The target is a STAS/SEC14 domain-containing protein from Bacillota.

Target sequence: MLNRKSPGGSMFPYYYKGGEIHCLKFGSMYQRYDDFLKVMIAEEEFIRSTHKQLRVWVDFYKTDLKQEGLVVFVDFLLRIQEQLVKLSIVGLSFSNVYRCKKLLKKAGITLPVQFFKDPEDAKTWLVHERA

Starting minibinder sequence: SEEAIRRLKERAWRQIERELRRFAKYVEGKTRRAGRLLPEVEREAGAIMGQLWRLPDSSSEQAVLGLALAVLGVIFDALDEVKEEEAAAAQ

Backbone model:
């Protein structure tokens, strides 16, 4: 099987401008925190099953996370960070970008993480070389 | 596009104003020390908001994000200090 869908509904593998990327579709969950947790946990297991080093972007558009949700998301990143080459994130409010950056720093995450408003910029950044 | 950047600056400005008002309201009636913090936050945030205001519409979204995060950092770090003071006083 060459193609499959991740639990969040992303085609896998997926190629953008010649580079393989994976989307974590955590958007459109509004305040339904349990739905976010279910998809996140399923995607964690999926990513582990690939045994791949992945360039990942995360879509939070129309998902309203509180501080607790950001903590859980950062803990998730810690659990899979050895499989993450680069991470870009879209759909967070300016306040939640600040909170997320603070949590990432506190957690000691050193992989490249960047925030974008535009998903196309987030995907383009993922396939670029660092520097 | 320049229109997208202008809208992003406006969204950033509105979010910052909301957070400043929330901070001001939160520290109102707290300790004298917390009340004196407000002018410092307003001064520091205001200076960076001036930079955001003057940022050209030809700028990148990353430039807008960087300035917005700098302002929100001033506000939220101060808010965290007040909350930590309250927690310590309650013990």
């Amino acid at each position: 099987m060459l193609n499959r869908k991740s639990p969040g509904g992303s085609m896998f593998p997926y190629y953008y401008k010649g580079g393989e990327i994976h989307c974590l579709k955590f958007g459109s969950m509004y305040q339904r925190y349990d739905d976010f947790l279910k998809v996140m946990i399923a995607e964690e297991e999926f990513i582990r099953s690939t045994h791949k080093q992945l360039r990942v972007w995360v879509d939070f558009y129309k998902t309203d996370l509180k501080q607790e949700g950001l903590v859980v998301f950062v803990d998730f990143l810690l659990r899979i960070q050895e499989q993450l080459v680069k991470l870009s994130i879209v759909g967070l409010s300016f306040s939640n970008v600040y909170r997320c950056k603070k949590l990432l720093k506190k957690a000691g995450i050193t992989l490249p993480v960047q925030f974008f408003k535009d998903p196309e910029d987030a995907k383009t950044w993922l396939v670029h070389e660092r520097a | 596009s320049e229109e997208a950047i202008r809208r992003l600056k406006e969204r950033a400005w509105r979010q910052i104003e909301r957070e400043l008002r929330r901070f001001a309201k939160y520290v109102e009636g707290k300790t004298r020390r917390a009340g004196r913090l407000l002018p410092e936050v307003e001064r520091e945030a205001g200076a960076i908001m001036g930079q955001l205001w003057r940022l050209p519409d030809s700028s990148s979204e990353q430039a807008v994000l960087g300035l917005a995060l700098a302002v929100l950092g001033v506000i939220f770090d101060a808010l965290d200090e007040v909350k930590e003071e309250e927690a310590a006083a309650a013990q």

All structures and effects on binding described here are computed rather than measured, and reflect how a structure prediction model rates each interface.

## Round 1: F76S

F76S, in the binder's third helix, scores below the starting design. Serine replaces an aromatic ring with a small polar group, but neither version is placed reliably on the target, so contacts cannot explain the difference. The starting design remains the template, the best design so far, on which each new variant is built.

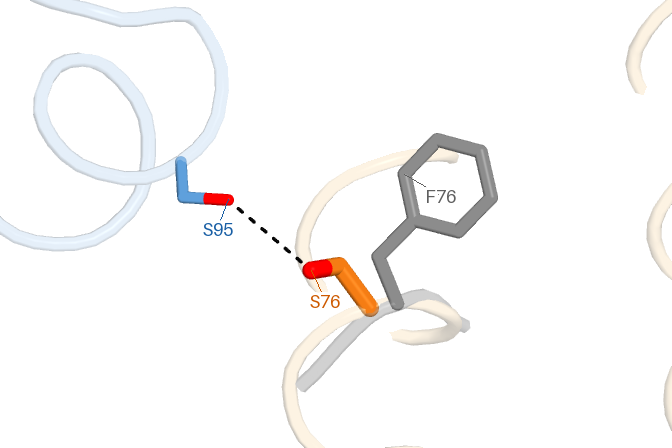
F76S near target Ser95, with the old binder laid onto the new pose; the old side chain is gray, the new one orange and target residues blue. Throughout, dashed lines are the polar contacts of just the one model drawn; a bond that most other predictions lack is treated as absent in the text.

## Round 2: F76L

F76L is predicted to boost binding greatly. The binder now has a well-defined position, with its Leu76 against Ser95 and Tyr98 on a target helix. Leucine plausibly supplies nonpolar surface that serine lacks while fitting more easily than a rigid phenyl ring. This variant becomes the template.

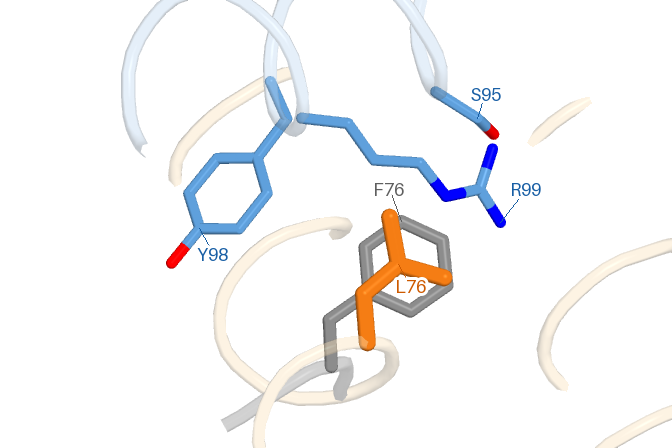
F76L beside target Ser95, Tyr98 and Arg99.

## Round 3: L72V

L72V, one turn back along helix 3, scores far below the template. Binder Leu72 rests against target Phe94, whereas the valine variant has no dependable placement. Valine is shorter and less favorable in a helix, so lost reach or a less stable helix could be responsible.

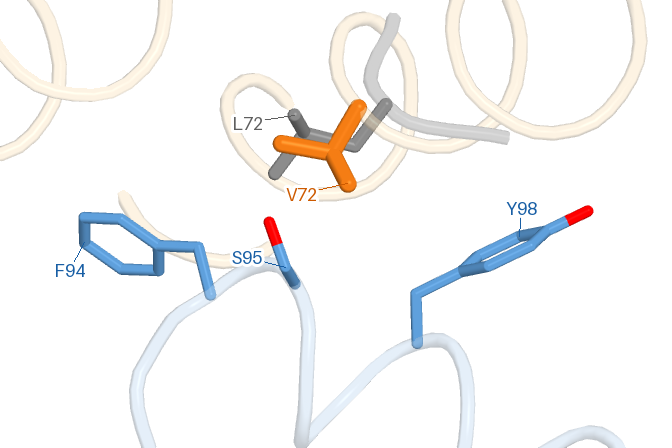
L72V with target Phe94, Ser95 and Tyr98.

## Round 4: L72M

With L72M, predicted binding is essentially unchanged. Methionine keeps the contact with target Phe94 and also reaches Ser95 and Tyr98.

Elsewhere, binder Gln15 shifts its hydrogen bond from target Ser95 to the Phe94 backbone, and binder Leu65 meets target Phe115. Binder Glu19 loses its hydrogen bond to target Ser95, while binder Arg22 no longer lies near the like charge of target Arg99. These changes may cancel out, and the template keeps Leu72.

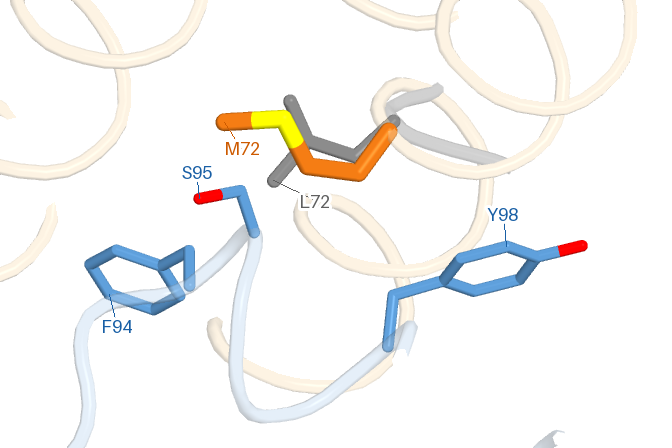
L72M with target Phe94, Ser95 and Tyr98.

## Round 5: L69W and D77W

Together, L69W and D77W in helix 3 are predicted to diminish binding sharply. In the template, binder Leu69 nestles among target Val97, Tyr98 and Lys101. Binder Asp77 touches and hydrogen-bonds to target Tyr98 and forms a salt bridge with Lys102.

With both tryptophans, the binding geometry becomes uncertain. Crowding and the loss of a charge pair are both plausible causes, but the two substitutions cannot be judged separately.

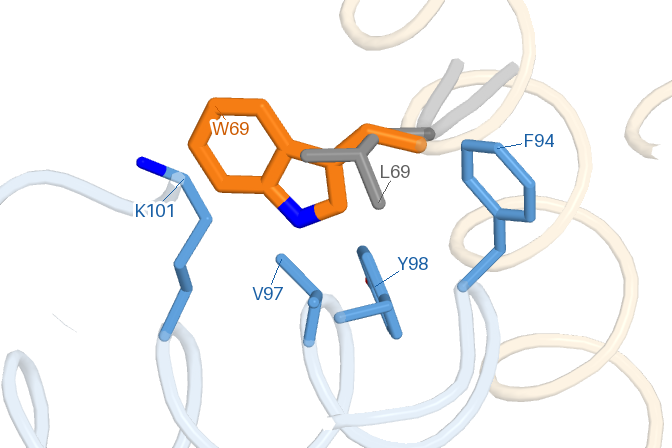
L69W, laid onto the earlier design's pose, near target Phe94, Val97, Tyr98 and Lys101.

## Round 6: D77E

D77E scores far below the template. Glutamate retains the negative charge, yet the variant cannot be docked with confidence. The links from binder Asp77 to target Tyr98 and Lys102 probably depend on side-chain length, so that one extra methylene group is enough to disturb them.

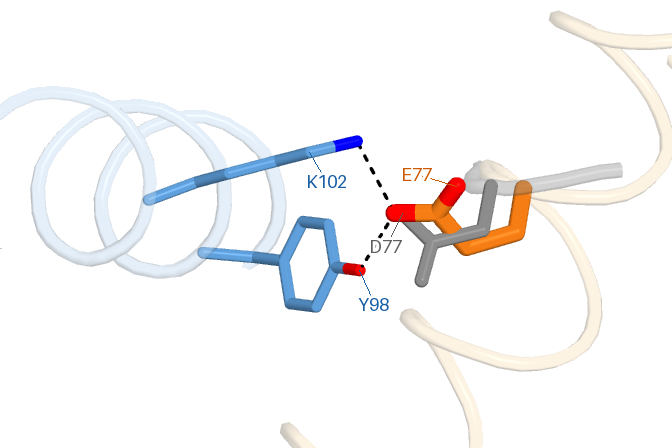
D77E next to target Tyr98 and Lys102.

## Round 7: E61L

A large drop in predicted binding follows E61L, early in helix 3. Binder Glu61 lies against Lys117 in a target loop and hydrogen-bonds to its backbone, though it also sits near the negative target Asp121. Leucine removes that repulsion, but its side chain cannot hydrogen-bond, and no clear binding mode remains. The backbone bond seems to outweigh the charge penalty.

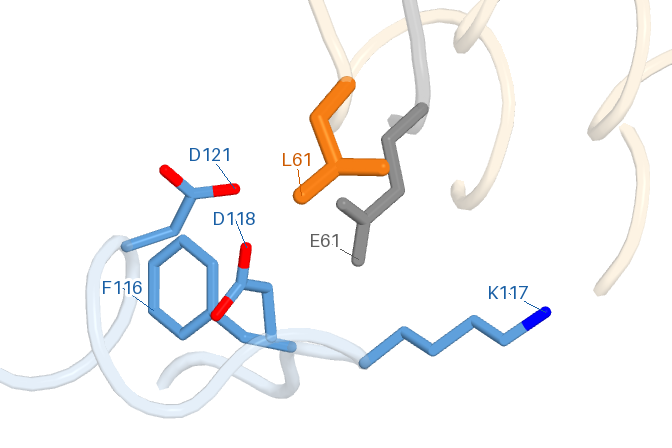
E61L near target Phe116, Lys117, Asp118 and Asp121.

## Round 8: R11K and L76F

Combining R11K in helix 1 with the reversion L76F is predicted to diminish binding. Binder Arg11 lies near the like-charged target Lys117, whereas its lysine replacement leans on target Phe94. Binder Phe76 touches target Ser95 and Tyr98 just as leucine does, but binder Asp77 loses its packing against that tyrosine.

Phenylalanine can therefore be accommodated here, perhaps at its neighbor's expense. That agrees with round 2, although this pair does not isolate either substitution.

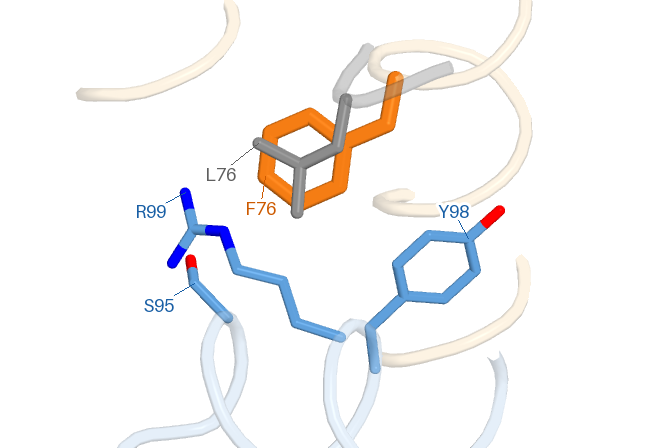
L76F beside target Ser95, Tyr98 and Arg99.

## Round 9: A12R

The helix 1 substitution A12R scores far below the template. Binder Ala12 sets its methyl group against target Phe94, and with arginine the model finds no convincing complex. A long, charged side chain probably has no room so close to the ring.

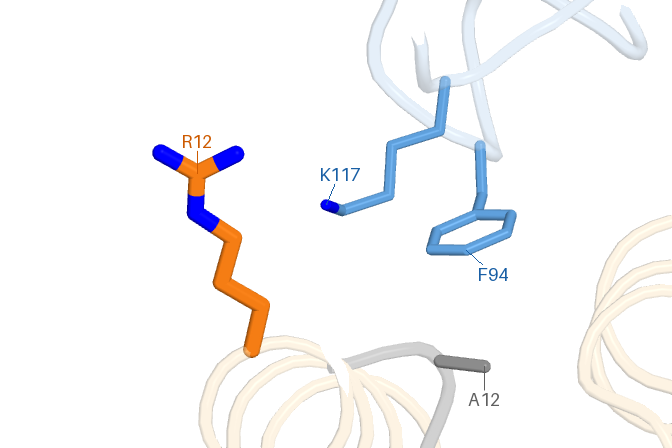
A12R, laid onto the earlier design's pose, with target Phe94 and Lys117.

## Round 10: L65F and L72Q

L65F with L72Q is predicted to diminish binding severely. Both binder leucines contact target Phe94 from helix 3, and the double variant has no reliable placement. One substitution adds rigid bulk and the other brings a polar amide into a nonpolar contact; either or both could be responsible.

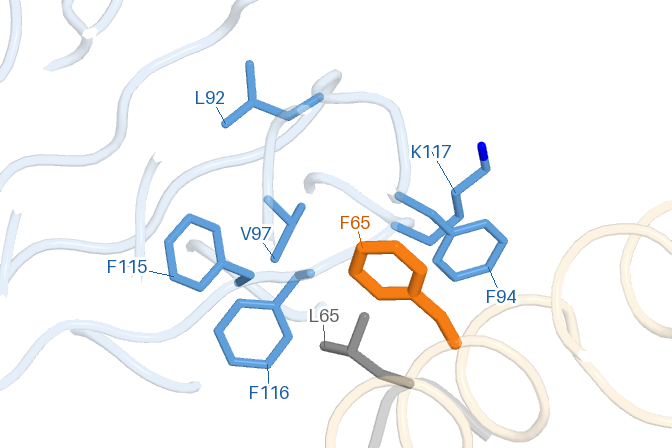
L65F among target residues including Phe94, Val97 and Phe115.

## Round 11: Q62S

Q62S, in helix 3, also scores far below the template. Binder Gln62 hydrogen-bonds to a target strand, at Gln114 and the backbone of Phe115. Serine is polar too, but is likely too short to span these partners, and the binder's position becomes uncertain.

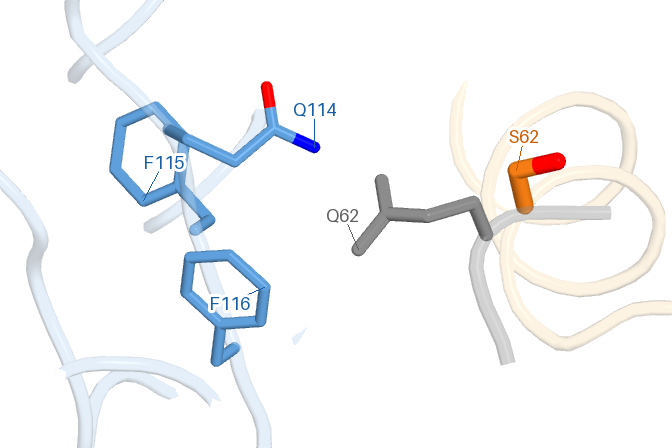
Q62S alongside target Gln114, Phe115 and Phe116.

## Round 12: G73T

Predicted binding falls steeply with G73T. Binder Gly73, in helix 3, only grazes target Tyr98, yet the threonine variant yields no trustworthy arrangement. A light contact can still mark a tight spot: glycine may leave space that the tyrosine ring needs.

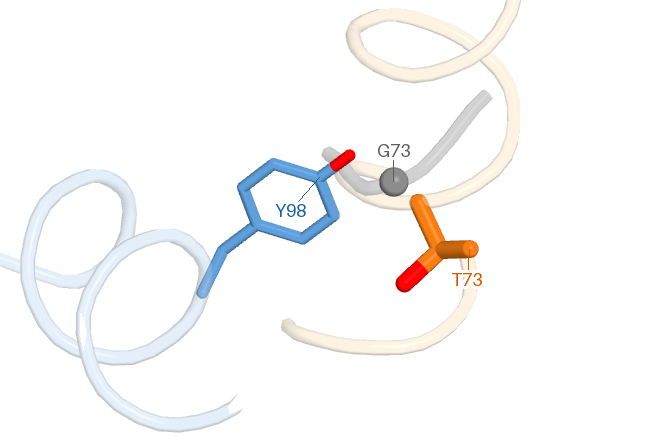
G73T facing target Tyr98.

## Round 13: E19W

E19W, in helix 1, is predicted to diminish binding greatly. Binder Glu19 hydrogen-bonds to target Ser95, and tryptophan leaves the complex poorly defined. That bond disappears in round 4 with no net cost, so the ring's bulk or the missing charge may matter more. The template still carries only F76L.

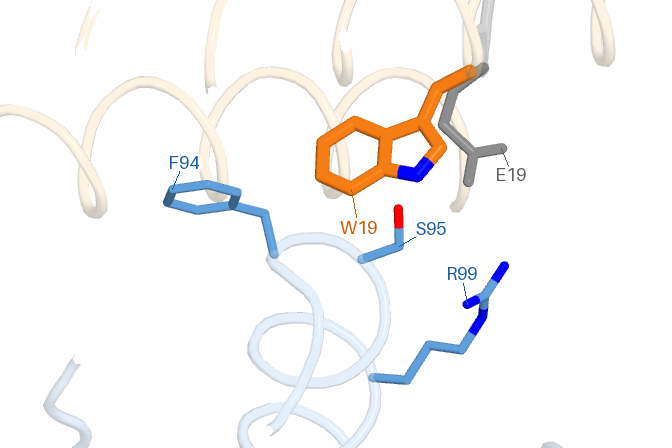
E19W, laid onto the earlier design's pose, near target Phe94, Ser95 and Arg99.

## Round 14: R11Y and Q15S

The helix 1 pair R11Y and Q15S scores above the template. Binder Tyr11 packs against target Phe94 and removes the positive charge near target Lys117. Binder Ser15 only brushes Phe94, giving up glutamine's fuller contact and its hydrogen bond to target Ser95.

Charge relief and aromatic packing may outweigh those losses, but neither substitution is tested alone. Both are carried forward.

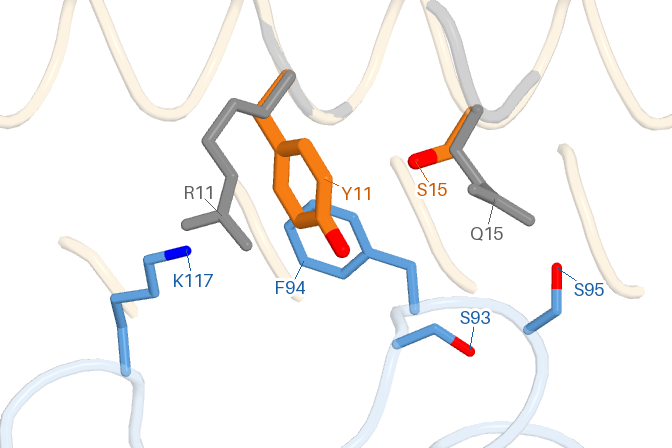
R11Y and Q15S with target Ser93, Phe94, Ser95 and Lys117.

## Round 15: L65M

L65M scores level with the new template. Binder Met65 adds target Phe115 to leucine's contact with Phe94, and binder Leu69 now reaches Phe94 too. However, binder Gln62 loses its hydrogen bond to target Gln114, which may offset the extra packing. The template keeps leucine.

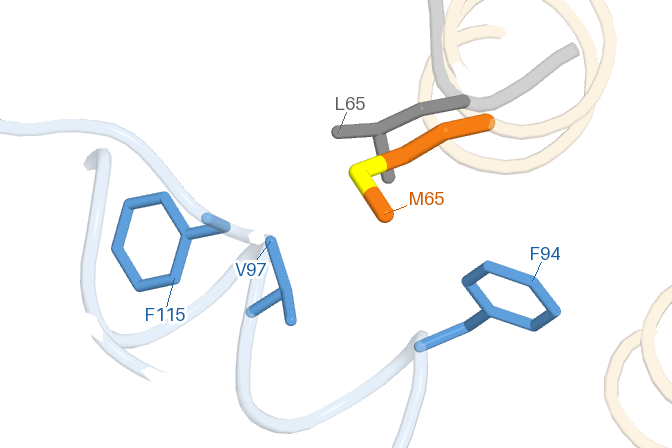
L65M near target Phe94, Val97 and Phe115.

## Round 16: Y11E

Y11E is predicted to boost binding. Binder Glu11 still lies against target Phe94 and adds a salt bridge to target Lys117, which binder Leu8 now contacts as well. Across successive templates, position 11 goes from positive to neutral to negative, suggesting that complementing this lysine pays off. Glu11 joins the template.

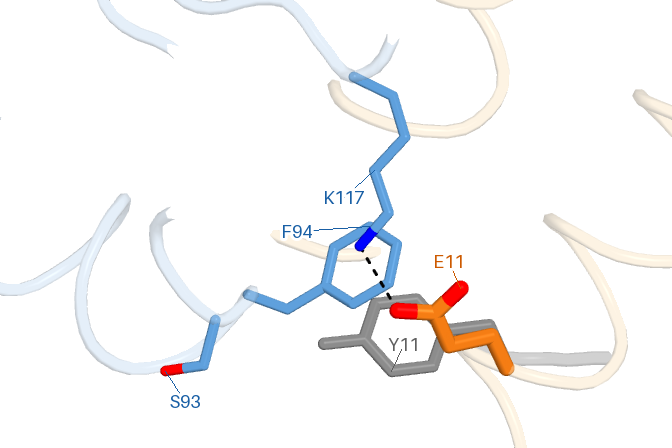
Y11E with target Ser93, Phe94 and Lys117.

## Round 17: L65M

Repeated on the Glu11 template, L65M leaves predicted binding about the same. This time binder Leu65 touches both target Phe94 and Phe115, while methionine touches only Phe94. The two nonpolar side chains appear roughly interchangeable, and leucine stays.

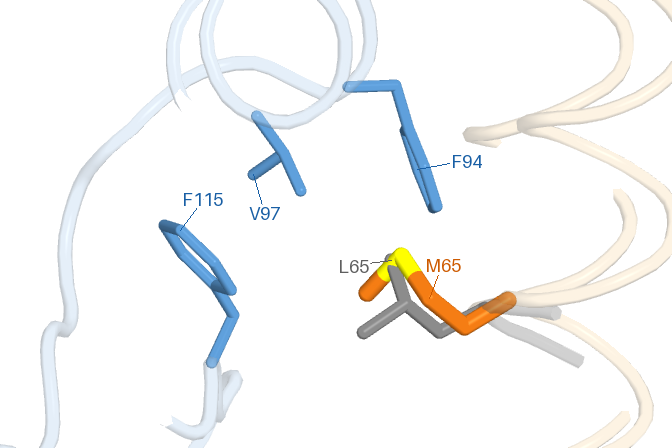
L65M beside target Phe94, Val97 and Phe115.

## Round 18: E11Q and E19L

E11Q together with E19L scores far below the template. Binder Glu11 provides the salt bridge to target Lys117, and binder Glu19 the hydrogen bond to target Ser95. Neither replacement can reproduce its predecessor's link, and the variant has no secure placement. Removing two acids near a positively charged surface is a plausible cause, though the share of each is unknown.

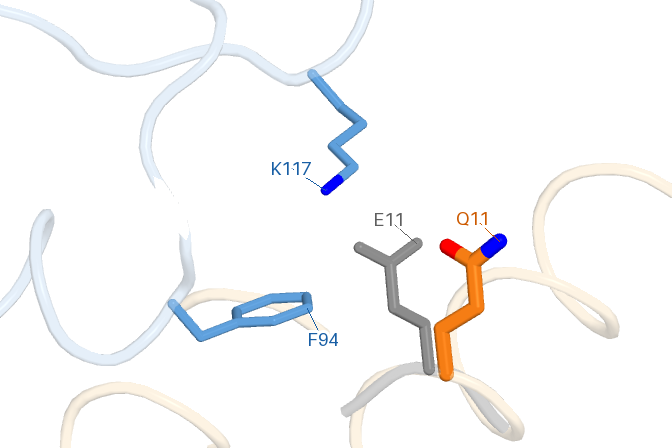
E11Q, laid onto the earlier design's pose, with target Phe94 and Lys117.

## What the target wants from a binder

The best design overall comes from round 16. It carries R11E, Q15S and F76L and scores far above the start, with a confidently modelled interface.

Final sequence: SEEAIRRLKEEAWRSIERELRRFAKYVEGKTRRAGRLLPEVEREAGAIMGQLWRLPDSSSEQAVLGLALAVLGVILDALDEVKEEEAAAAQ

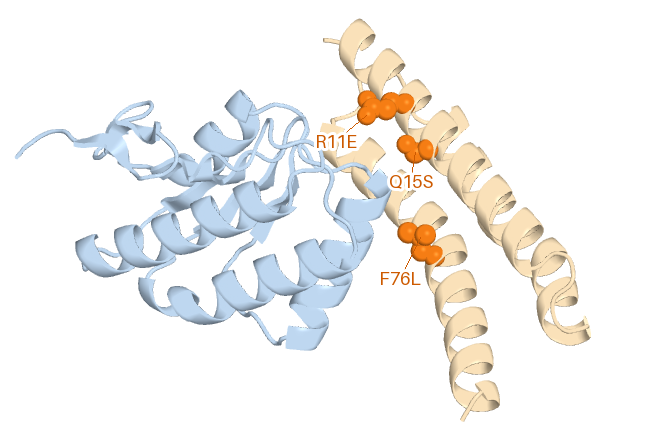
The final complex, with the target pale blue, the binder pale orange and side chains that differ from the start as orange spheres.

The predictions favor close, largely nonpolar packing around target Phe94, supplied by binder Leu8, Glu11, Ala12 and Ser15 on helix 1 and Leu65, Ala68 and Leu72 on helix 3. Leucine and methionine serve about equally at binder positions 65 and 72. Binder Leu69 and Leu76 extend the packing around target Tyr98, and leucine is preferred at 76 over phenylalanine or serine.

Around this core, the predictions favor polar side chains of suitable charge and length. Binder Glu11 pairs with target Lys117, and binder Asp77 and Asp80 with target Lys102. Binder Glu61 and Gln62 hydrogen-bond to the target backbone, and binder Glu19 to target Ser95.

The predictions argue against enlarging binder Ala12 or Gly73, shortening Gln62 or Leu72, lengthening Asp77, or replacing Glu19 or Glu61 with a hydrophobic residue. They also disfavor a positive charge facing target Lys117.